Antibody substitutions against carboxysome shell protein CsoS1

The target is CsoS1 from Prochlorococcus marinus: MASETMGIALGMIETRGLVPAIEAADAMTKAAEVRLIGREFVGGGYVTVLVRGETGAVNAAVRAGADACERVGDGLVAAHIIARPHREVEPALGNGNFLGQKD

The starting antibody Fv, numbered sequentially along each chain: VH: EVQLQESGPSLVKPSQTLSLTCSVTGDSVSSGLWSWIRKFPGNKLEYMGYIMLFNIKEYHPSLKSRISITRDTSKNQYYLQLNSVTTEDTATYYCAREAMEYWGQGTSVTVSS VL: DIVLTQSPATLSVTPGDSVSLSCRASQSVDFKLHWYQQKSHESPRLLIKYARRSISGIPSRFSGSGSGTDFTLSINSVETEDFGMYFCQQSGGDNWTFGGGTKLEIK

In silico complex, binder last:
């Protein structure tokens, strides 16, 4: 890989439960060149899996993740892609470490 | 059970700012994807924008210059601010949680002098 | 903007009929197409998400199909409570948009 950053697109899969989230994360990272930046528990047993990469890669990853977690019960809640997150949001996302810790 | 309820003025004068509140119970506004949608006279729906975790926000391009969506996690509320309203902003405004069955009941706003 | 074209604009049916409502997108939205019902003086109600996924509490007579640009909402054996407006909404593009709606009315 060149010294350039990965793409700027952000993909997310919100699941009902941890097991579907693990299935989604695995499928996303296997389906395309994306970086898993973490998981967020959002309350009520919901989990959000986040990836970054080029727009095409993120699209492929989100499709694969949605399919994978759908097969695990009623596991898919939401799937979303932001092709170009606003520049002011990037500090909150960090360098792919979003678990609420800076440093 | 998640519940959402809109509140705010029913009448706003042209050129003023429309401010609406969505009060949420049964879920936290700090995570998830929280939307504002409006329905114009004539049954046309418009997706205005949303706020999600990490304060990520997206707005309809026609509204970007005058819309703001924010939240207050301590009150478990999120807000719509629409500046410089005109009579074309007369609509029923809804708050909703994306990709789930949770919508507020809607609040009717008339923009009139 | 991705334009969603719903057809027909109005569909008049007798309770017991089975019907299909069409939503066509001006460009691919992949699987990210959702269907809502709205009755007079009520909030929209999510019926189907991501083209074909069912929603808890929605009668099984509602089903969705399609991908890419062509999507269909099917109602097997329409009931009197089903009359109202139906909207499709896409979340596949940069801007999320709704279709113009189909009115389902009693014949």
């Amino acid at each position: 890989m060149a010294s350039e950053t990965m793409g700027i697109a952000l993909g997310m899969i919100e699941t009902r439960g941890l097991v579907p989230a693990i299935e989604a994360a695995d499928a996303m990272t296997k389906a395309a060149e994306v970086r898993l930046i973490g998981r967020e528990f959002v309350g009520g047993g919901y989990v959000t899996v986040l990836v970054r990469g080029e727009t095409g890669a993120v699209n492929a990853a989100v499709r694969a993740g949605a399919d994978a977690c759908e097969r695990v019960g009623d596991g898919l809640v939401a799937a979303h892609i932001i092709a170009r997150p606003h520049r002011e949001v990037e500090p909150a996302l960090g360098n792919g470490n979003f678990l609420g810790q800076k440093d | 059970e998640v519940q959402l309820q809109e509140s705010g003025p029913s009448l706003v004068k042209p050129s003023q700012t429309l401010s609406l509140t969505c009060s949420v119970t049964g879920d936290s506004v700090s995570s998830g994807l929280w939307s504002w949608i409006r329905k114009f006279p004539g049954n046309k729906l418009e997706y205005m924008g949303y706020i999600m975790l990490f304060n990520i926000k997206e707005y309809h391009p026609s509204l970007k210059s005058r819309i703001s969506i924010t939240r207050d996690t301590s009150k478990n509320q999120y807000y719509l601010q629409l500046n410089s309203v005109t009579t074309e902003d007369t609509a029923t405004y809804y708050c909703a949680r994306e990709a789930m069955e949770y919508w507020g009941q809607g609040t009717s706003v008339t923009v009139s002098s | 903007d991705i334009v969603l074209t719903q057809s027909p604009a109005t569909l008049s049916v007798t309770p017991g009929d089975s019907v299909s409502l069409s939503c066509r997108a001006s460009q691919s939205v992949d699987f990210k197409l959702h269907w809502y019902q709205q009755k007079s003086h009520e909030s929209p109600r999510l019926l189907i998400k991501y083209a074909r996924r069912s929603i808890s509490g929605i009668p099984s007579r509602f089903s969705g199909s399609g991908s890419g640009t062509d999507f269909t909402l099917s109602i097997n054996s329409v009931e009197t409570e089903d009359f109202g407006m139906y909207f499709c909404q896409q979340s596949g593009g940069d801007n999320w948009t709704f279709g113009g709606g189909t009115k389902l009315e009693i014949k």

All structures and binding outcomes here are computed predictions, with no experiment behind them.

1. Heavy Gly32 has no steady target contact, heavy Met100 rests against target Tyr46 and Val77, and light Lys49 hydrogen-bonds to the target backbone at Leu76 and Val77. Is the variant with heavy G32W, heavy M100R and light K49M predicted to improve on the starting design?

Result: No, it is a large step backward, with no reliable pose. Crowding, a buried charge or lost hydrogen bonds could each be responsible.

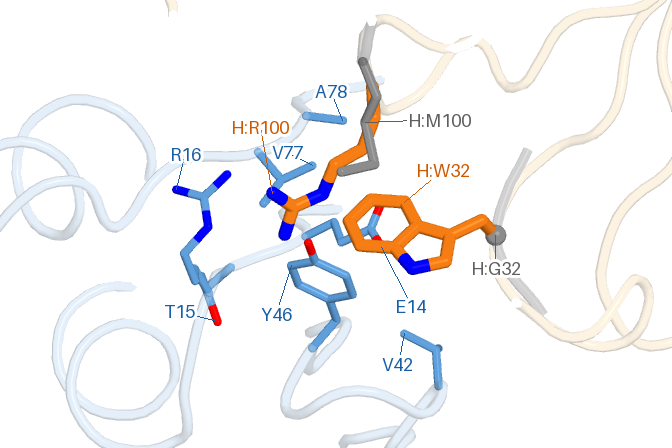
Heavy G32W and M100R overlaid on the earlier pose near target Glu14, Tyr46 and Val77, with old side chains gray, new ones orange and target residues blue. Each close-up shows one of several predicted models, with close polar atoms joined by dashes; the description keeps to bonds found in a majority of the models.

2. Heavy Leu33 grazes target His80, and heavy Arg97 forms a salt bridge with target Glu14. Does heavy L33D with R97D improve predicted binding over the current lead?

Result: No, it falls far behind and cannot be placed confidently. Replacing the salt bridge with two acids near target Glu14 plausibly causes repulsion.

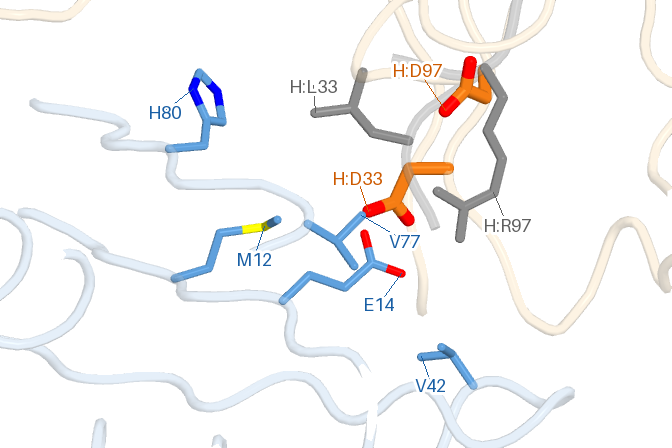
Heavy L33D and R97D overlaid on the earlier pose near target Glu14 and His80.

3. Heavy Asp27 brushes target Val42, while light Phe31 lies against target Arg63, Ala66 and Ala79. What do heavy D27P and light F31S do to binding?

Result: They greatly impair predicted binding, leaving the pose uncertain. Serine probably sacrifices the ring's packing, though proline could also distort its loop.

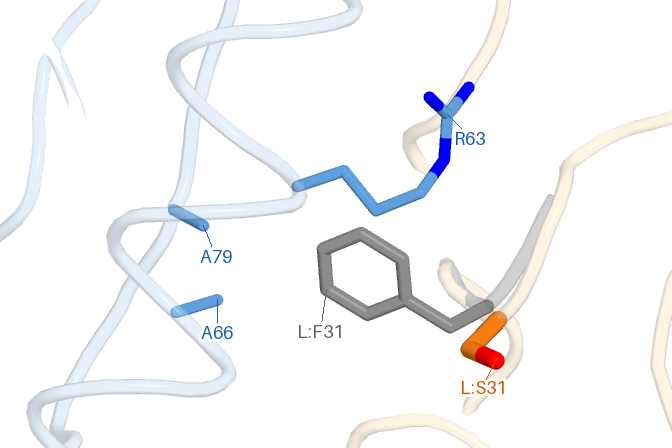
Light F31S overlaid on the earlier pose near target Arg63, Ala66 and Ala79.

4. Heavy Glu58 makes no consistent target contact. Is heavy E58D predicted to improve on the current lead?

Result: No, it is far worse, with no dependable pose. The contacts do not explain why this conservative substitution costs so much.

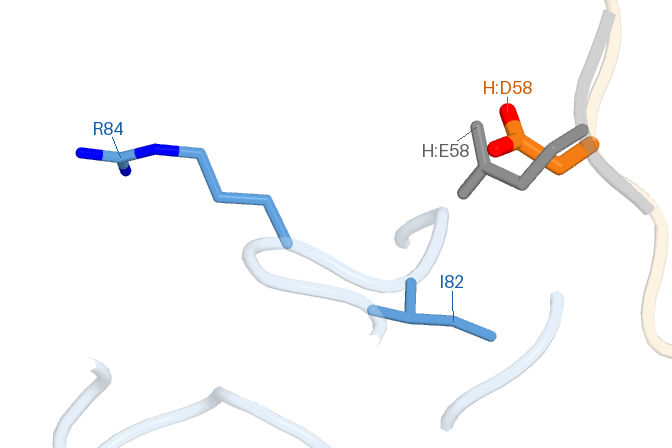
Heavy E58D overlaid on the earlier pose near target Ile82 and Arg84.

5. Heavy Glu58 lacks a steady partner, whereas light Phe31 meets target Arg63, Ala66 and Ala79. Is heavy E58R with light F31L an improvement in modelled binding?

Result: No, it is a major setback, without a reliable pose. Leucine may fit less well than a flat ring, but heavy position 58 is also sensitive.

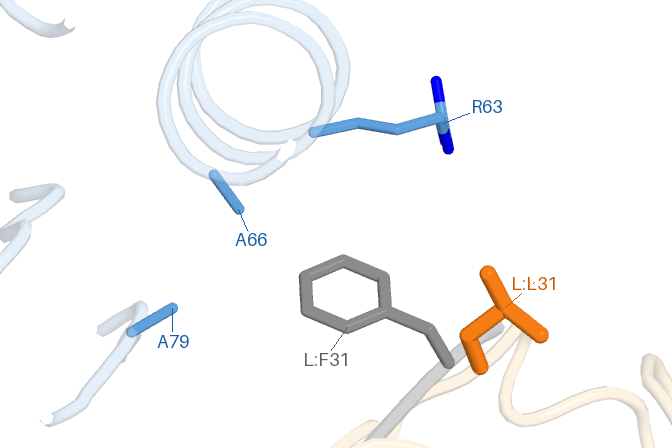
Light F31L overlaid on the earlier pose near target Arg63, Ala66 and Ala79.

6. Light Arg53 forms salt bridges with target Glu70 and Asp74 and touches target Leu76; light Ser56 has no steady contact. How do light R53V and S56R affect binding?

Result: They enhance predicted binding, and this variant becomes the current lead. Light Val53 rests against target Glu70, light Arg56 just reaches target Asp74, and heavy Met100 loses target Val77. Moving the positive charge may suit this loop, but the contacts do not clearly explain the gain.

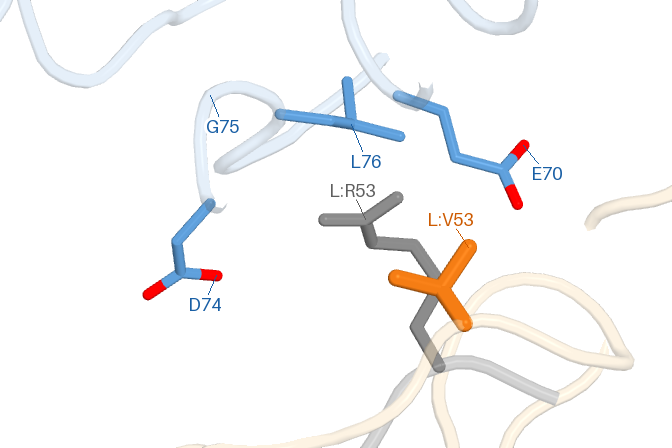
Light R53V beside target Glu70, Asp74 and Leu76.

7. Heavy Gly32 grazes target Glu14. Light Tyr50 covers target Leu76, Ala78 and Ala79, hydrogen-bonding to the last one's backbone. Is heavy G32Y with light Y50N predicted to beat the current lead?

Result: No, it does much worse and has no trustworthy pose. Asparagine probably cannot replace tyrosine's packing, and heavy position 32 may lack room for a ring.

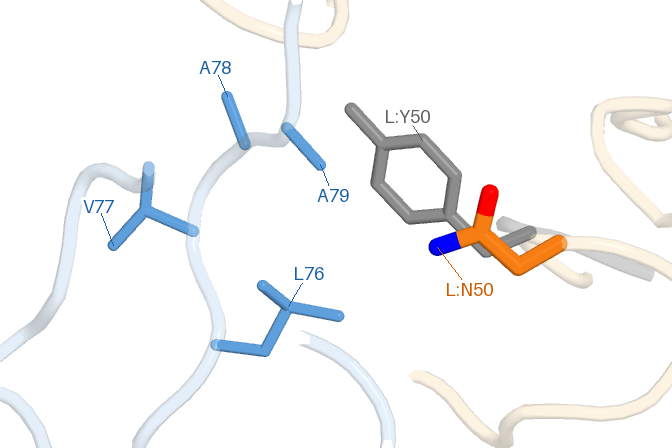
Light Y50N overlaid on the earlier pose near target Leu76, Ala78 and Ala79.

8. Heavy Glu101 brushes target Arg16, and light Phe31 contacts target Arg63, Ala66 and Ala79. Does heavy E101D with light F31Y improve expected binding?

Result: No, it is a step backward. Heavy Asp101 has no steady contact, and light Tyr31 keeps only target Arg63. The added hydroxyl may fit poorly beside the alanines, although neither substitution is tested alone.

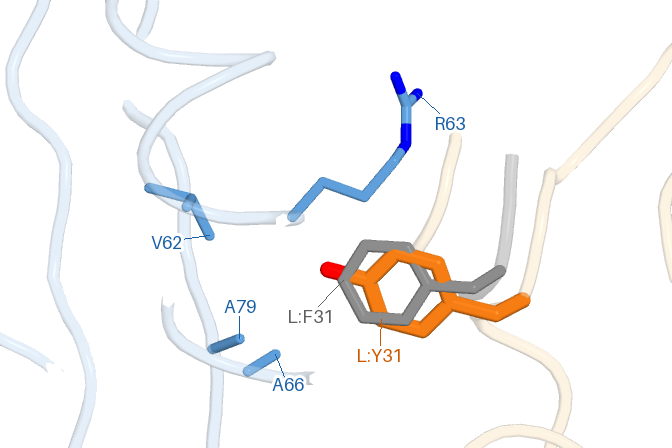
Light F31Y beside target Val62, Arg63, Ala66 and Ala79.

9. Heavy Asp27 only skims target Gly43 and Tyr46. What does heavy D27N do to binding?

Result: It leaves predicted binding about unchanged and is not kept. Heavy Asn27 hydrogen-bonds to the backbone of target Gly43, and both it and heavy Arg97 meet target Tyr46. These contacts may merely offset the cost of displacing water.

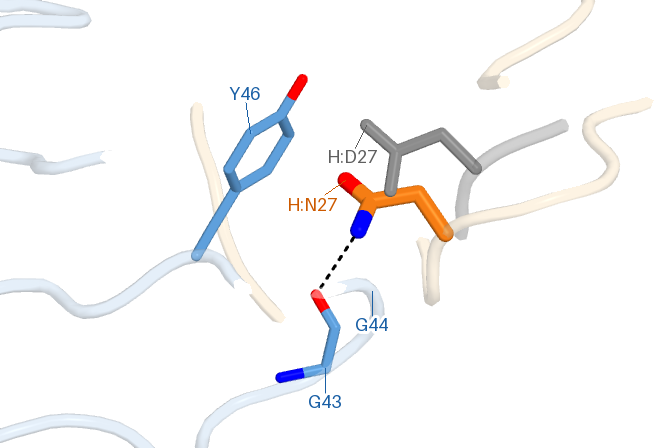
Heavy D27N beside target Gly43 and Tyr46.

10. Heavy Tyr50 hydrogen-bonds to target His80. Is heavy Y50D predicted to improve on the current lead?

Result: No, it is far poorer, with no reliable placement. Aspartate probably leaves a gap and introduces a poorly satisfied charge.

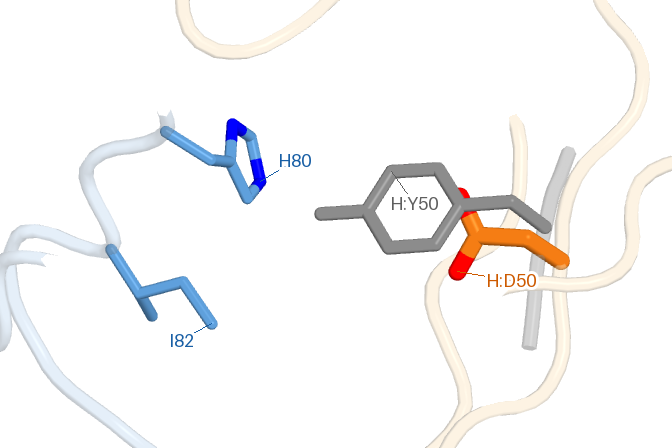
Heavy Y50D overlaid on the earlier pose near target His80 and Ile82.

11. Light Phe31 spans the target's helical Arg63 and Ala66 and its strand residue Ala79. Is light F31I an improvement in computed binding?

Result: No, it is a large step backward, and the pose is unresolved. This lone substitution suggests that hydrophobicity is insufficient and phenylalanine's shape matters.

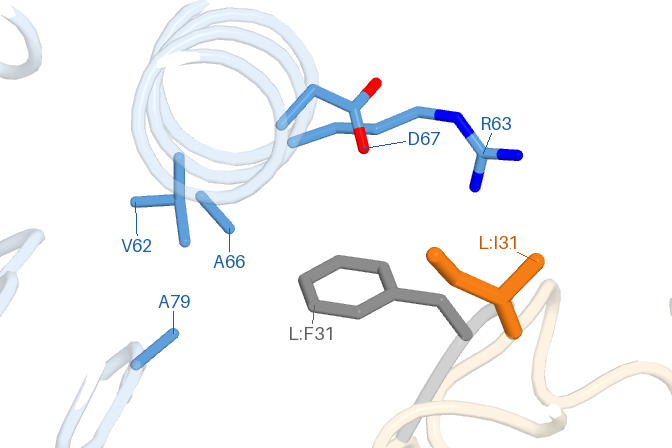
Light F31I overlaid on the earlier pose near target Arg63, Ala66 and Ala79.

12. Heavy Tyr50 reaches target His80 through a hydrogen bond. How does heavy Y50L affect binding?

Result: It severely impairs predicted binding, giving no dependable pose. Since both leucine and aspartate fare badly, tyrosine's size or aromatic ring may matter.

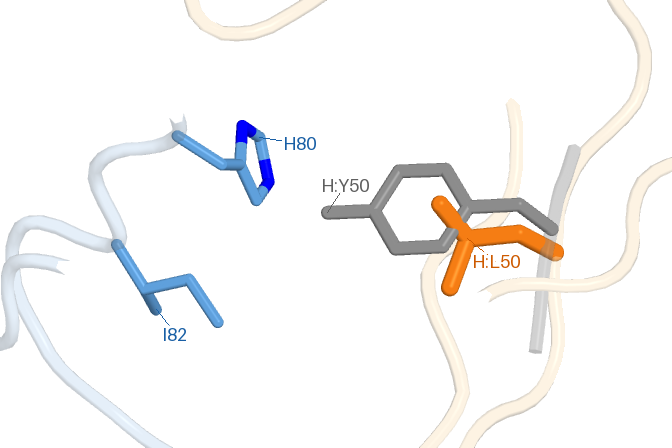
Heavy Y50L overlaid on the earlier pose near target His80 and Ile82.

13. Light Lys32 makes glancing contact with target Asn59, Ala79 and Ile81. Is light K32F predicted to beat the current lead?

Result: Yes, it is an improvement and is carried forward. Light Phe32 settles against target Ala79 and Ile81, while light Phe31 gives up that alanine. Heavy Ala99 gains target Ala78, and heavy Met100 gains target Tyr46 and Val77. A ring likely suits this nonpolar patch better than a charge.

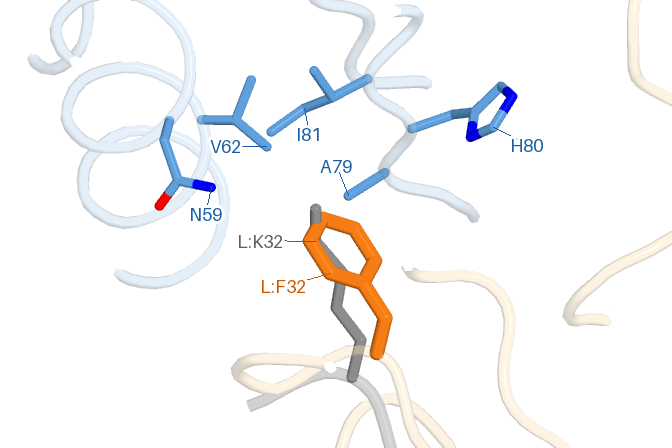
Light K32F beside target Asn59, Ala79 and Ile81.

14. Heavy Ser28 has no steady partner, and heavy Ser31 touches target Val42. Does heavy S28T with S31N improve modelled binding?

Result: No, it is on par, and the current lead stays. Heavy Thr28 remains unengaged and heavy Asn31 keeps the same contact, suggesting tolerance for small polar side chains.

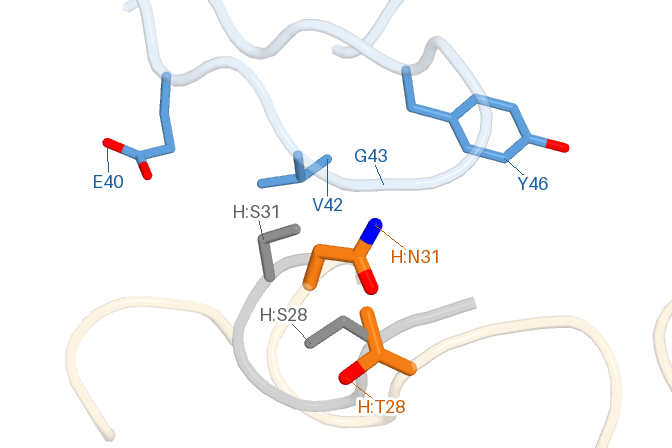
Heavy S31N and S28T near target Glu40, Val42 and Tyr46.

15. Light Asp30 forms a salt bridge with target Arg63; heavy Glu101 and light Gly92 lack steady contacts. What do heavy E101K, light D30T and light G92Y do to binding?

Result: They enhance predicted binding, and all are kept. Light Tyr92 hydrogen-bonds to target Asn59, light Thr30 grazes target Asn59 and Arg63, and heavy Lys101 stays unengaged. Heavy Glu98 replaces heavy Tyr50 as hydrogen-bond partner to target His80, and heavy Ala99 shifts from target Ala78 to Val77. The new bonds may outweigh those lost, but no single substitution can be credited.

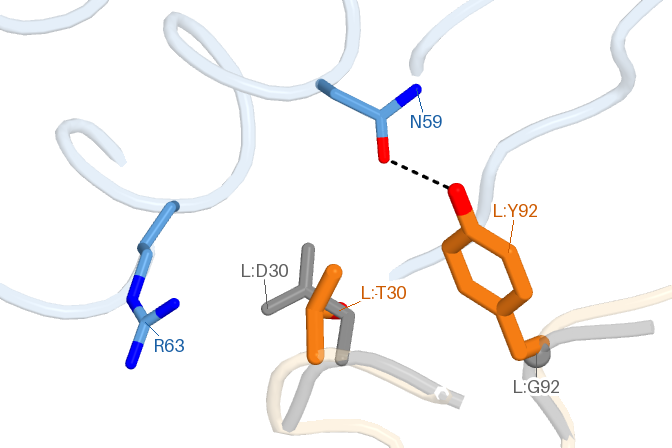
Light D30T and G92Y beside target Asn59 and Arg63.

16. Heavy Asn55 has no steady contact. Light Arg56 now forms a salt bridge with target Asp74 and lies against the like-charged target Arg16. Is heavy N55D with light R56Q predicted to improve on the current lead?

Result: No, it is roughly equal and is not kept. Heavy Asp55 finds no partner, light Gln56 only brushes target Asp74, and heavy Leu53 loses target Glu40. Reduced repulsion may balance the lost salt bridge.

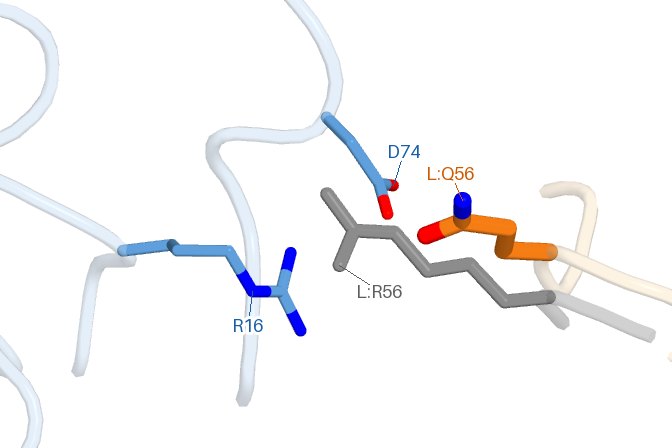
Light R56Q beside target Arg16 and Asp74.

The best design carries heavy E101K and light D30T, K32F, R53V, S56R and G92Y. It is predicted to be far better than the start, with a confidently modelled interface.

Its sequence: VH: EVQLQESGPSLVKPSQTLSLTCSVTGDSVSSGLWSWIRKFPGNKLEYMGYIMLFNIKEYHPSLKSRISITRDTSKNQYYLQLNSVTTEDTATYYCAREAMKYWGQGTSVTVSS VL: DIVLTQSPATLSVTPGDSVSLSCRASQSVTFFLHWYQQKSHESPRLLIKYARVSIRGIPSRFSGSGSGTDFTLSINSVETEDFGMYFCQQSYGDNWTFGGGTKLEIK

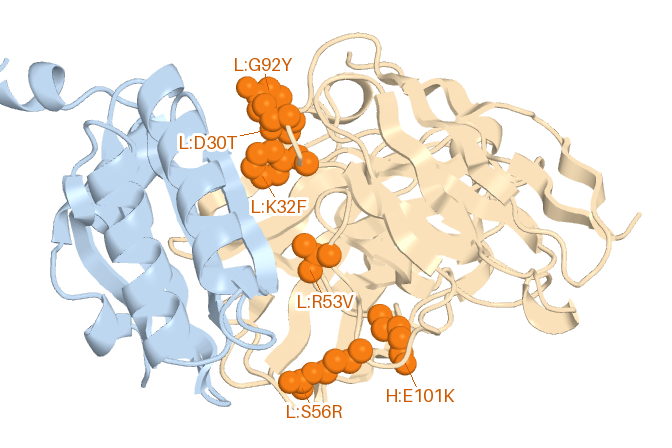
The final complex, with the target pale blue, the binder pale orange and side chains that differ from the start as orange spheres.

Against this target, the predictions favor well-fitted aromatic side chains. Light Phe31 covers target Val62, Arg63 and Ala66, light Phe32 covers target Ala79 and Ile81, and light Tyr50 lies along target Ala78 and Ala79. Single substitutions support both phenylalanines, and also heavy Tyr50, although its hydrogen bond is absent from the final model. Heavy Met52, Leu53, Phe54 and Ile56 and light Trp96 supply further packing but are never varied.

The favored polar pairings, on less direct evidence, are heavy Arg97 with target Glu14, heavy Glu98 with target His80, light Lys49 with the target backbone, light Arg52 with target Asp67 and Glu70, and light Tyr92 with target Asn59.

The predictions argue against replacing light Phe31 or heavy Tyr50, or shortening heavy Glu58. Combined variants also cast doubt on bulky rings at heavy position 32 and acids at heavy positions 33 and 97. Fit appears to matter more than keeping every salt bridge, since two of the improved variants give up such pairs.